A lysine in a loop of the target, just ahead of a proline and a pair of cysteines, lay where the heavy and light chains of an antibody Fv met. The target was a eukaryotic cytochrome c oxidase copper chaperone. All structures were predicted, and every verdict on binding was computed from them rather than measured.

Target sequence: MGNVSEKVEAASTSTTPNNETPKKLKPCCACPETKKVRDACIIENGEENCKHLIEAHKECMRKAGFNI

Starting Fv: VH: QVQLVQSGAEVKKPGSSVKVSCKASGYTFTDFDISWVRQAPGQGLEYLGIIDPEETALNYNEKFKGRVTITADKSTSTAYMELSSLRSEDTAVYYCARVDDDEIPEEENPMVWGQGTMVTVSS VL: DVVMTQSPLSLPVTLGQPASISCRSSQSVLDSFGDYQVYWFQQRPGQSPRRLIYKVSNRDSGVPDRFSGSGSGTDFTLKISRVEAEDVGVYYCMQNLYLPLTFGQGTKLEIK

Predicted starting complex, target first:
Amino acid sequence: MGNVSEKVEAASTSTTPNNETPKKLKPCCACPETKKVRDACIIENGEENCKHLIEAHKECMRKAGFNI
Amino acid sequence: QVQLVQSGAEVKKPGSSVKVSCKASGYTFTDFDISWVRQAPGQGLEYLGIIDPEETALNYNEKFKGRVTITADKSTSTAYMELSSLRSEDTAVYYCARVDDDEIPEEENPMVWGQGTMVTVSS
Amino acid sequence: DVVMTQSPLSLPVTLGQPASISCRSSQSVLDSFGDYQVYWFQQRPGQSPRRLIYKVSNRDSGVPDRFSGSGSGTDFTLKISRVEAEDVGVYYCMQNLYLPLTFGQGTKLEIK
Repeated sequence: MGNVSEKVEAASTSTTPNNETPKKLKPCCACPETKKVRDACIIENGEENCKHLIEAHKECMRKAGFNI
Repeated sequence: QVQLVQSGAEVKKPGSSVKVSCKASGYTFTDFDISWVRQAPGQGLEYLGIIDPEETALNYNEKFKGRVTITADKSTSTAYMELSSLRSEDTAVYYCARVDDDEIPEEENPMVWGQGTMVTVSS
Repeated sequence: DVVMTQSPLSLPVTLGQPASISCRSSQSVLDSFGDYQVYWFQQRPGQSPRRLIYKVSNRDSGVPDRFSGSGSGTDFTLKISRVEAEDVGVYYCMQNLYLPLTFGQGTKLEIK
């Protein structure tokens, strides 16, 4: 019935479904480190020179579950 | 002053779509997320989804997956919500709201709701 | 999803008397800055919601000081020290940390 909650090891409490389902923050507030690095680069060098950092931030946001 | 002005009331038939607009003024549109929330008659508030207009980062309530589309137009400072495959249960007032940024206290910039858009779905 | 549970759902009150509304979250909504992301809204009849309180205890500009918020952990309270006729409406708590954003069921305040 509800047996699917325990996918792997039943020997301890931590066969860890909670490690696979991170809580979702708002877009403003997810991925703060990549956002900070991206924004600093844009301010100093202009957006054109920061494409790799922009993409790194987008990748972080996609992993966090946003359509971006 | 910060203001969100929504499009007017709509009467729709089941199976059709509705698109509600939310025009923002009095602040830099791309600085804040916009969320959409609805309220069926006599009922509470229900989250539909959220957009960061700067990045076009989107999240939808899974209960509406596939039926809700949220967009933003930076050039007109306008957010949109479209709900497809309408049912009578979708009859509600639809609100847009400016959502606070957790990183900055917003003591002087209160969260703002649009005036609401009544969408009635009937045969 | 974070569930926000309000009580009471109906709150008849005599003018000039205090009112208290409880809100409980199903899990912690403490952000990385040490703030609980719990908000209170007032919806007067026929109007859109208006924020009263942000981050548990902070009144928005223009909100009368008879409104106060408190709480920690998962238990939060909105109080009105002396209810006035203009306070009639529905009051919602909301958690503003995790998606989906979630609201309490609402507390209808009426003058009896």

Numbering ran sequentially along each chain, making that lysine Lys26. Binder residues are marked heavy or light; all others belong to the target. Each step was made on the best design so far, called the working design.

Step 1 put tryptophan in place of heavy Asp33 and alanine in place of heavy Glu55. The aspartate had rested on Pro27 and hydrogen-bonded to the Cys28 backbone; the glutamate had a salt bridge to Arg38, a hydrogen bond to His57 and contact with Ile68. The pair seemed to leave predicted affinity lower. No reliable complex emerged, so neither change could be singled out, and both were dropped.

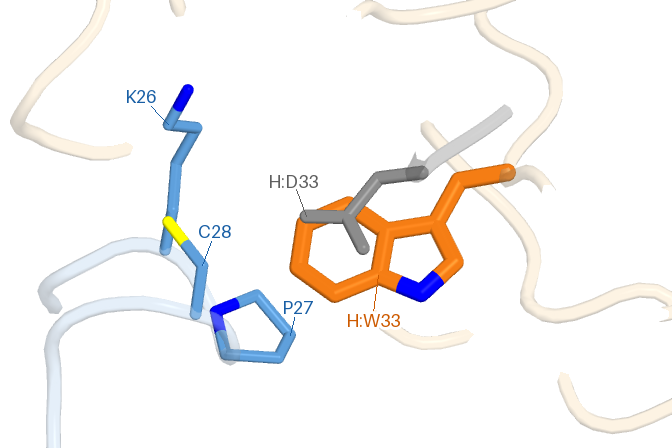
Tryptophan in place of heavy Asp33 near Lys26, Pro27 and Cys28, with the old side chain gray, the new one orange and target residues blue. Throughout, dashed lines are the polar contacts of just the one model drawn; only those that persist from model to model count as bonds in the text.

Step 2 tried histidine in place of heavy Ala57, which had grazed Pro27, Met61 and the target's last residues, and aspartate in place of light Leu99, which had paired backbones with Lys24 and packed against it, Leu25, Lys26 and Phe66. Considered together, these tended to worsen modelled binding. The variant's placement was uncertain, but a charge in the leucine's partly nonpolar surroundings may have been costly.

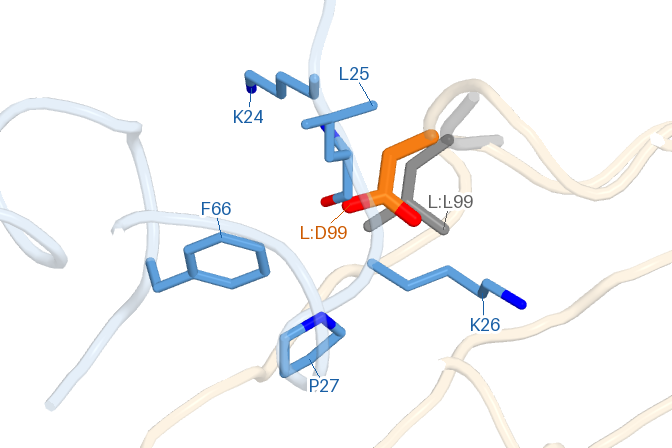
Aspartate in place of light Leu99, overlaid on the earlier pose beside Lys24, Leu25, Lys26 and Phe66.

Step 3 set glutamate in place of heavy Ile50, which had lain against Pro27, and aspartate in place of heavy Glu55, the partner of Arg38. This amounted to a predicted downgrade. Without a dependable pose, one could only suspect that a carboxylate suited the proline ring poorly.

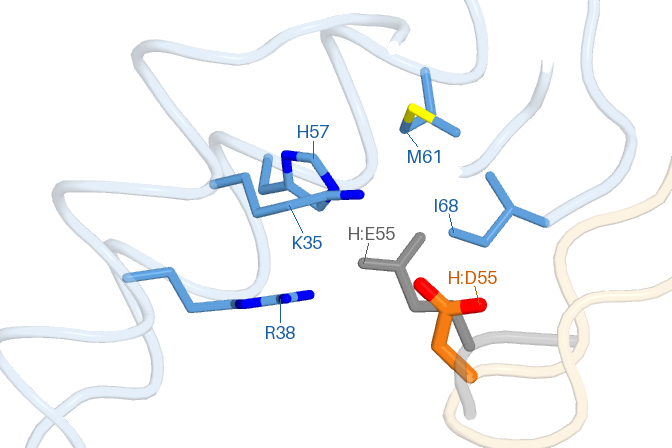
Aspartate in place of heavy Glu55, overlaid on the earlier pose near Arg38, His57 and Ile68.

Step 4 introduced tyrosine in place of heavy Ile50, beside Pro27, and arginine in place of heavy Asp102, which had touched Cys29 and formed a salt bridge with Lys26. That yielded a binder expected to grip less firmly, so the starting Fv remained the working design. New contacts could not be assigned; crowding at the proline and repulsion from the lysine were both plausible.

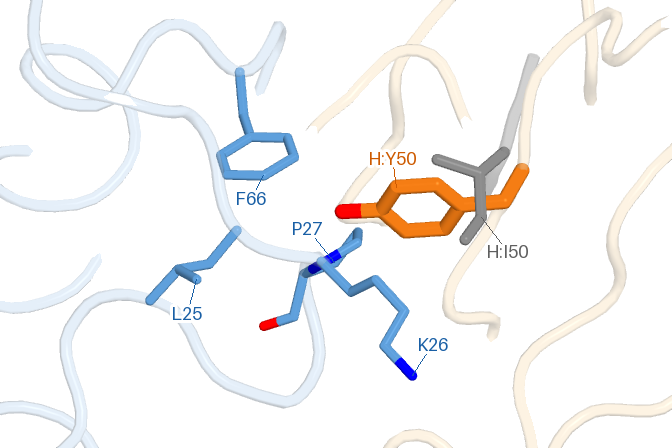
Tyrosine in place of heavy Ile50, overlaid on the earlier pose near Lys26, Pro27 and Phe66.

Step 5 put phenylalanine in place of heavy Glu54, which had no lasting contact, and leucine in place of heavy Glu55, which had reached Arg38, His57 and Ile68. Computed binding showed a large gain, and the variant became the working design. The ring lay against Arg38, Ile42 and Glu47, the leucine met His57 and Lys58, and heavy Asp101 gained a salt bridge to Lys35. Nonpolar cover for this largely helical surface probably outweighed the lost Arg38 salt bridge, though the credit could not be divided.

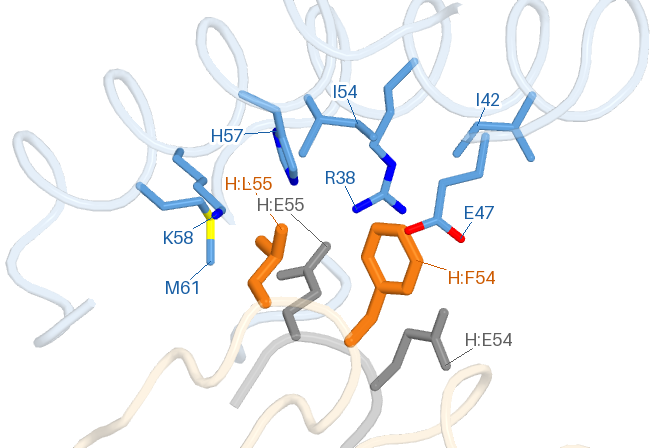
Phenylalanine and leucine in place of heavy Glu54 and heavy Glu55, among Arg38, Ile42, Glu47, His57 and Lys58.

Step 6 tried leucine in place of heavy Thr56, which had brushed Asn67 and Ile68, and lysine in place of light Phe33, which had no regular target partner. These appeared to leave predicted affinity higher, and both were carried forward. The leucine still only brushed the same residues and the lysine found no partner, so the contacts did not explain the gain.

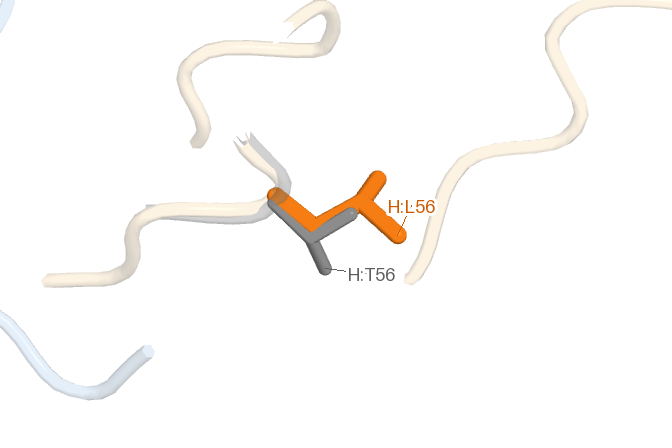
Leucine in place of heavy Thr56, with no target residue near enough to draw.

Step 7 used tryptophan in place of both heavy Asp33, which had held Pro27 and the Cys28 backbone, and heavy Asp102, by then only skimming Cys29. Taken together, they greatly worsened modelled binding. The first ring reached Pro27, Met61 and Phe66, the second met Cys29, and light Leu97 gained a backbone bond to Lys26. However, the Cys28 hydrogen bond vanished, heavy Asp52 left Pro27, and heavy Leu55 lost His57 and Met61. The bulky rings may have displaced better contacts than they made.

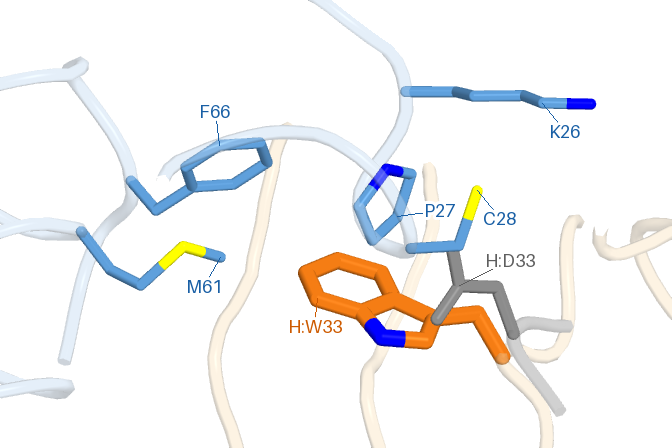
Tryptophan in place of heavy Asp33, beside Pro27, Cys28, Met61 and Phe66.

Step 8 set tyrosine in place of heavy Phe54, which had covered Arg38, Ile42 and Glu47, and glutamate in place of light Tyr98, which had leaned on Lys23 and Leu25. The pair was best thought of as roughly neutral for predicted binding, and was not kept. The new tyrosine hydrogen-bonded to Glu47 but lost Ile42, while the glutamate retained only Lys23. Light Gln27 released Lys23 and light Asn96 lost its backbone bond to Lys26, so gains and losses perhaps cancelled.

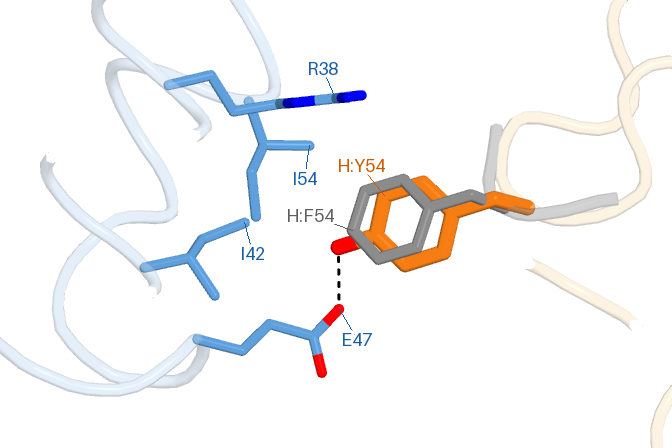
Tyrosine in place of heavy Phe54, with Arg38, Ile42, Glu47 and Ile54.

Step 9 put glycine in place of heavy Asp101, which had touched Cys28 and paired with Lys35, and tryptophan in place of light Leu97, a neighbor of Leu25. The resulting binder was predicted to hold less firmly than the working design. Tryptophan kept Leu25 and added Cys29 and a backbone bond to Lys26, which also gained hydrogen bonds from light Gln37 and light Asn96. Glycine made no lasting contact, heavy Asp52 left Pro27, and light Leu101 left Lys26. The lost salt bridge and packing may have mattered more than the additions.

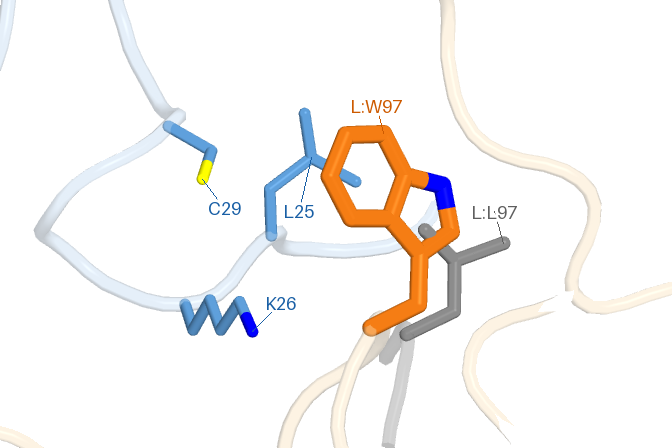
Tryptophan in place of light Leu97, with Leu25, Lys26 and Cys29.

Step 10 introduced leucine in place of heavy Asp33, the partner of Pro27 and Cys28, and tyrosine in place of heavy Leu55, which had sat against His57, Lys58 and Met61. When binding was computed, the result was a large loss. The new leucine kept Pro27 but could not hydrogen-bond to Cys28, and the tyrosine turned to Arg38 and Ile68. Light Gln27 and light Leu101 also lost their lysine contacts. Either the missing Cys28 bond or the vacated helix surface could have been responsible.

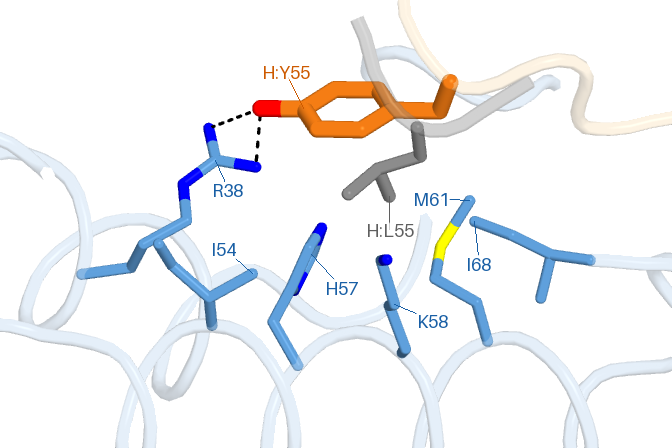
Tyrosine in place of heavy Leu55, among Arg38, His57, Lys58, Met61 and Ile68.

Step 11 tried leucine in place of heavy Asp52, which had touched Pro27, and tyrosine in place of heavy Leu58, which had packed and paired backbones with Asn67. Predicted affinity seemed to come out lower. Both new residues preserved those contacts, while heavy Ile50 gained Lys26 and heavy Leu55 slipped off His57. Such small shifts offered no clear explanation.

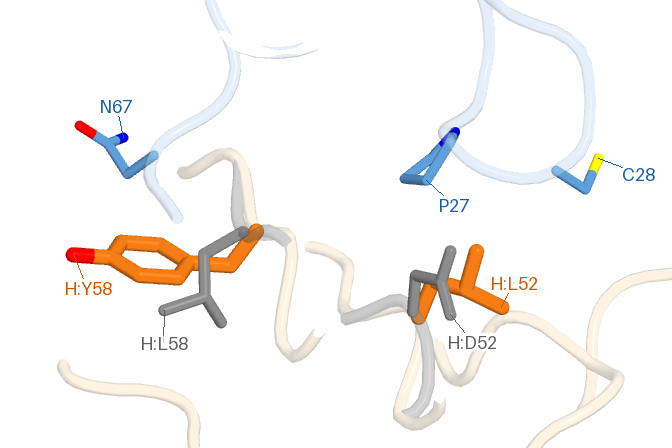
Leucine in place of heavy Asp52 and tyrosine in place of heavy Leu58, with Pro27, Cys28 and Asn67.

Step 12 set aspartate in place of heavy Ile50, on Pro27, and isoleucine in place of heavy Asn59, on Phe66. Considered as a pair, they sharply worsened expected binding. No trustworthy arrangement was found. As in step 3, an acid had replaced nonpolar packing on the proline, a possible cause that neither step isolated.

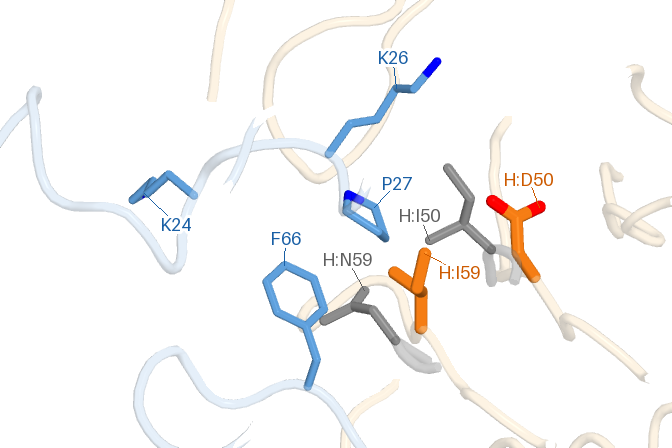
Aspartate in place of heavy Ile50 and isoleucine in place of heavy Asn59, near Lys26, Pro27 and Phe66.

Step 13 put arginine in place of light Tyr98 and phenylalanine in place of light Leu99; together the old residues had lined Lys23 through Lys26 and touched Phe66. This counted as a major downgrade in predicted binding. The complex was left unresolved, but positive charge near the lysines or a rigid ring in the leucine's space might have spoiled the fit.

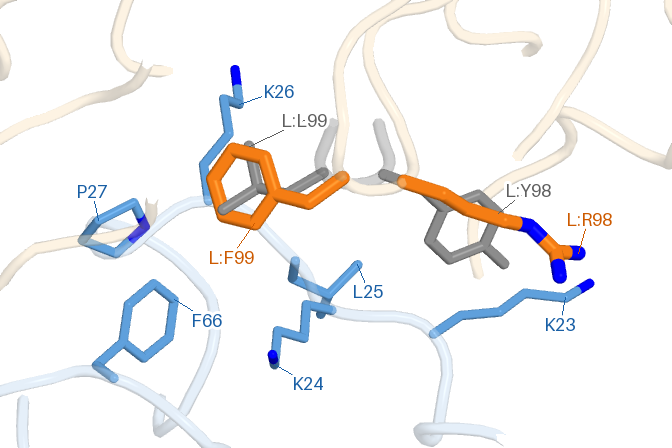
Arginine in place of light Tyr98 and phenylalanine in place of light Leu99, overlaid on the earlier pose beside Lys23 through Pro27 and Phe66.

Step 14 used threonine in place of heavy Leu58, the backbone partner of Asn67, and glutamine in place of heavy Val99, which had pressed on Lys26. This yielded a binder modelled to grip more firmly, and it became the working design. Threonine kept the backbone pairing and added a further hydrogen bond with Asn67. Glutamine scarcely reached Lys26, and heavy Asp100 lost its backbone bond to that lysine, though it now formed a salt bridge there. These polar contacts may have helped, but neither change was tested alone.

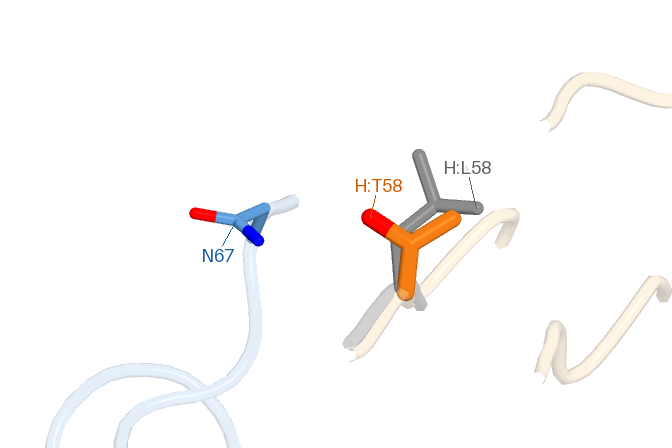
Threonine in place of heavy Leu58, beside Asn67.

Step 15 tried valine in place of heavy Thr58, bonded to Asn67, and aspartate in place of light Gln27, which had hydrogen-bonded to Lys23. Computed binding came out near parity, and the working design stood. Valine kept only the backbone pairing with Asn67, while aspartate formed a salt bridge with Lys23, possibly an even trade.

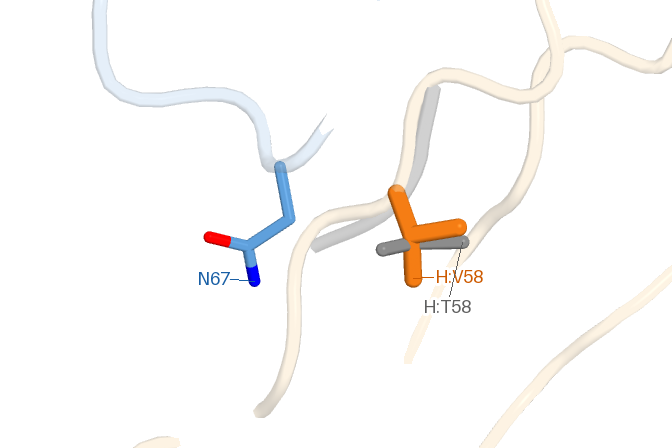
Valine in place of heavy Thr58, beside Asn67.

Step 16 put lysine in place of heavy Asp33, at Pro27 and Cys28, and serine in place of heavy Asp100, the salt-bridge partner of Lys26. These appeared to leave predicted affinity far lower. No credible pose resulted; removing acids and adding a positive charge beside a lysine-rich loop was a likely difficulty.

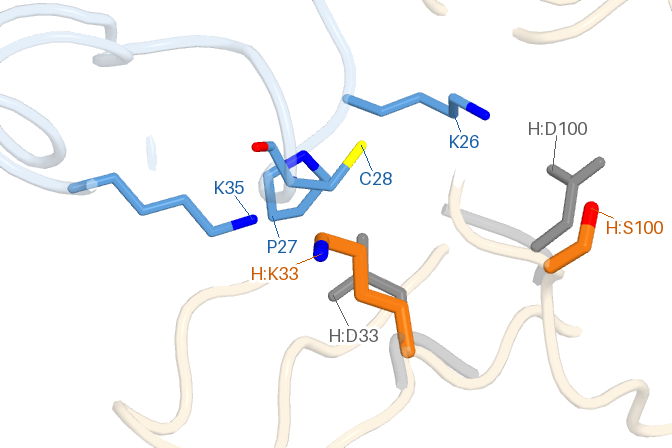
Lysine in place of heavy Asp33 and serine in place of heavy Asp100, overlaid on the earlier pose near Lys26, Pro27, Cys28 and Lys35.

The best design overall came from step 14 and was predicted to bind far better than the start. It carried heavy Phe54, heavy Leu55, heavy Leu56, heavy Thr58, heavy Gln99 and light Lys33.

Final Fv: VH: QVQLVQSGAEVKKPGSSVKVSCKASGYTFTDFDISWVRQAPGQGLEYLGIIDPFLLATNYNEKFKGRVTITADKSTSTAYMELSSLRSEDTAVYYCARQDDDEIPEEENPMVWGQGTMVTVSS VL: DVVMTQSPLSLPVTLGQPASISCRSSQSVLDSKGDYQVYWFQQRPGQSPRRLIYKVSNRDSGVPDRFSGSGSGTDFTLKISRVEAEDVGVYYCMQNLYLPLTFGQGTKLEIK

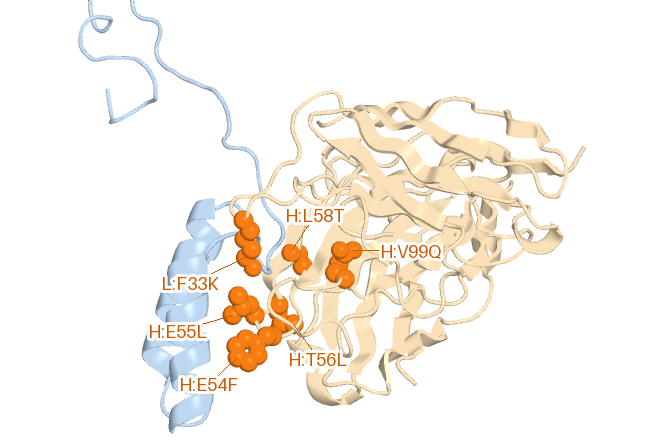
The whole final complex, with the target pale blue, the binder pale orange and side chains that differ from the start as orange spheres.

Since changes came in pairs, preferences at single positions remained inferences. Along the target's lysine-rich loop, the predictions favored close packing from light Leu97, light Tyr98, light Leu99 and heavy Ile50, supported by acids: heavy Asp33 at the Cys28 backbone, heavy Asp100 at Lys26 and heavy Asp101 at nearby Lys35. Against the helices they favored an aromatic ring at heavy 54 and leucine at heavy 55 over glutamates. At the target's tail they favored backbone pairing between heavy 58 and Asn67, with a compact side chain such as threonine. They disfavored variants that replaced heavy Asp33 or light Leu99, put an acid or a large ring at heavy 50, or removed acids from heavy 100 to 102, even when new contacts formed elsewhere.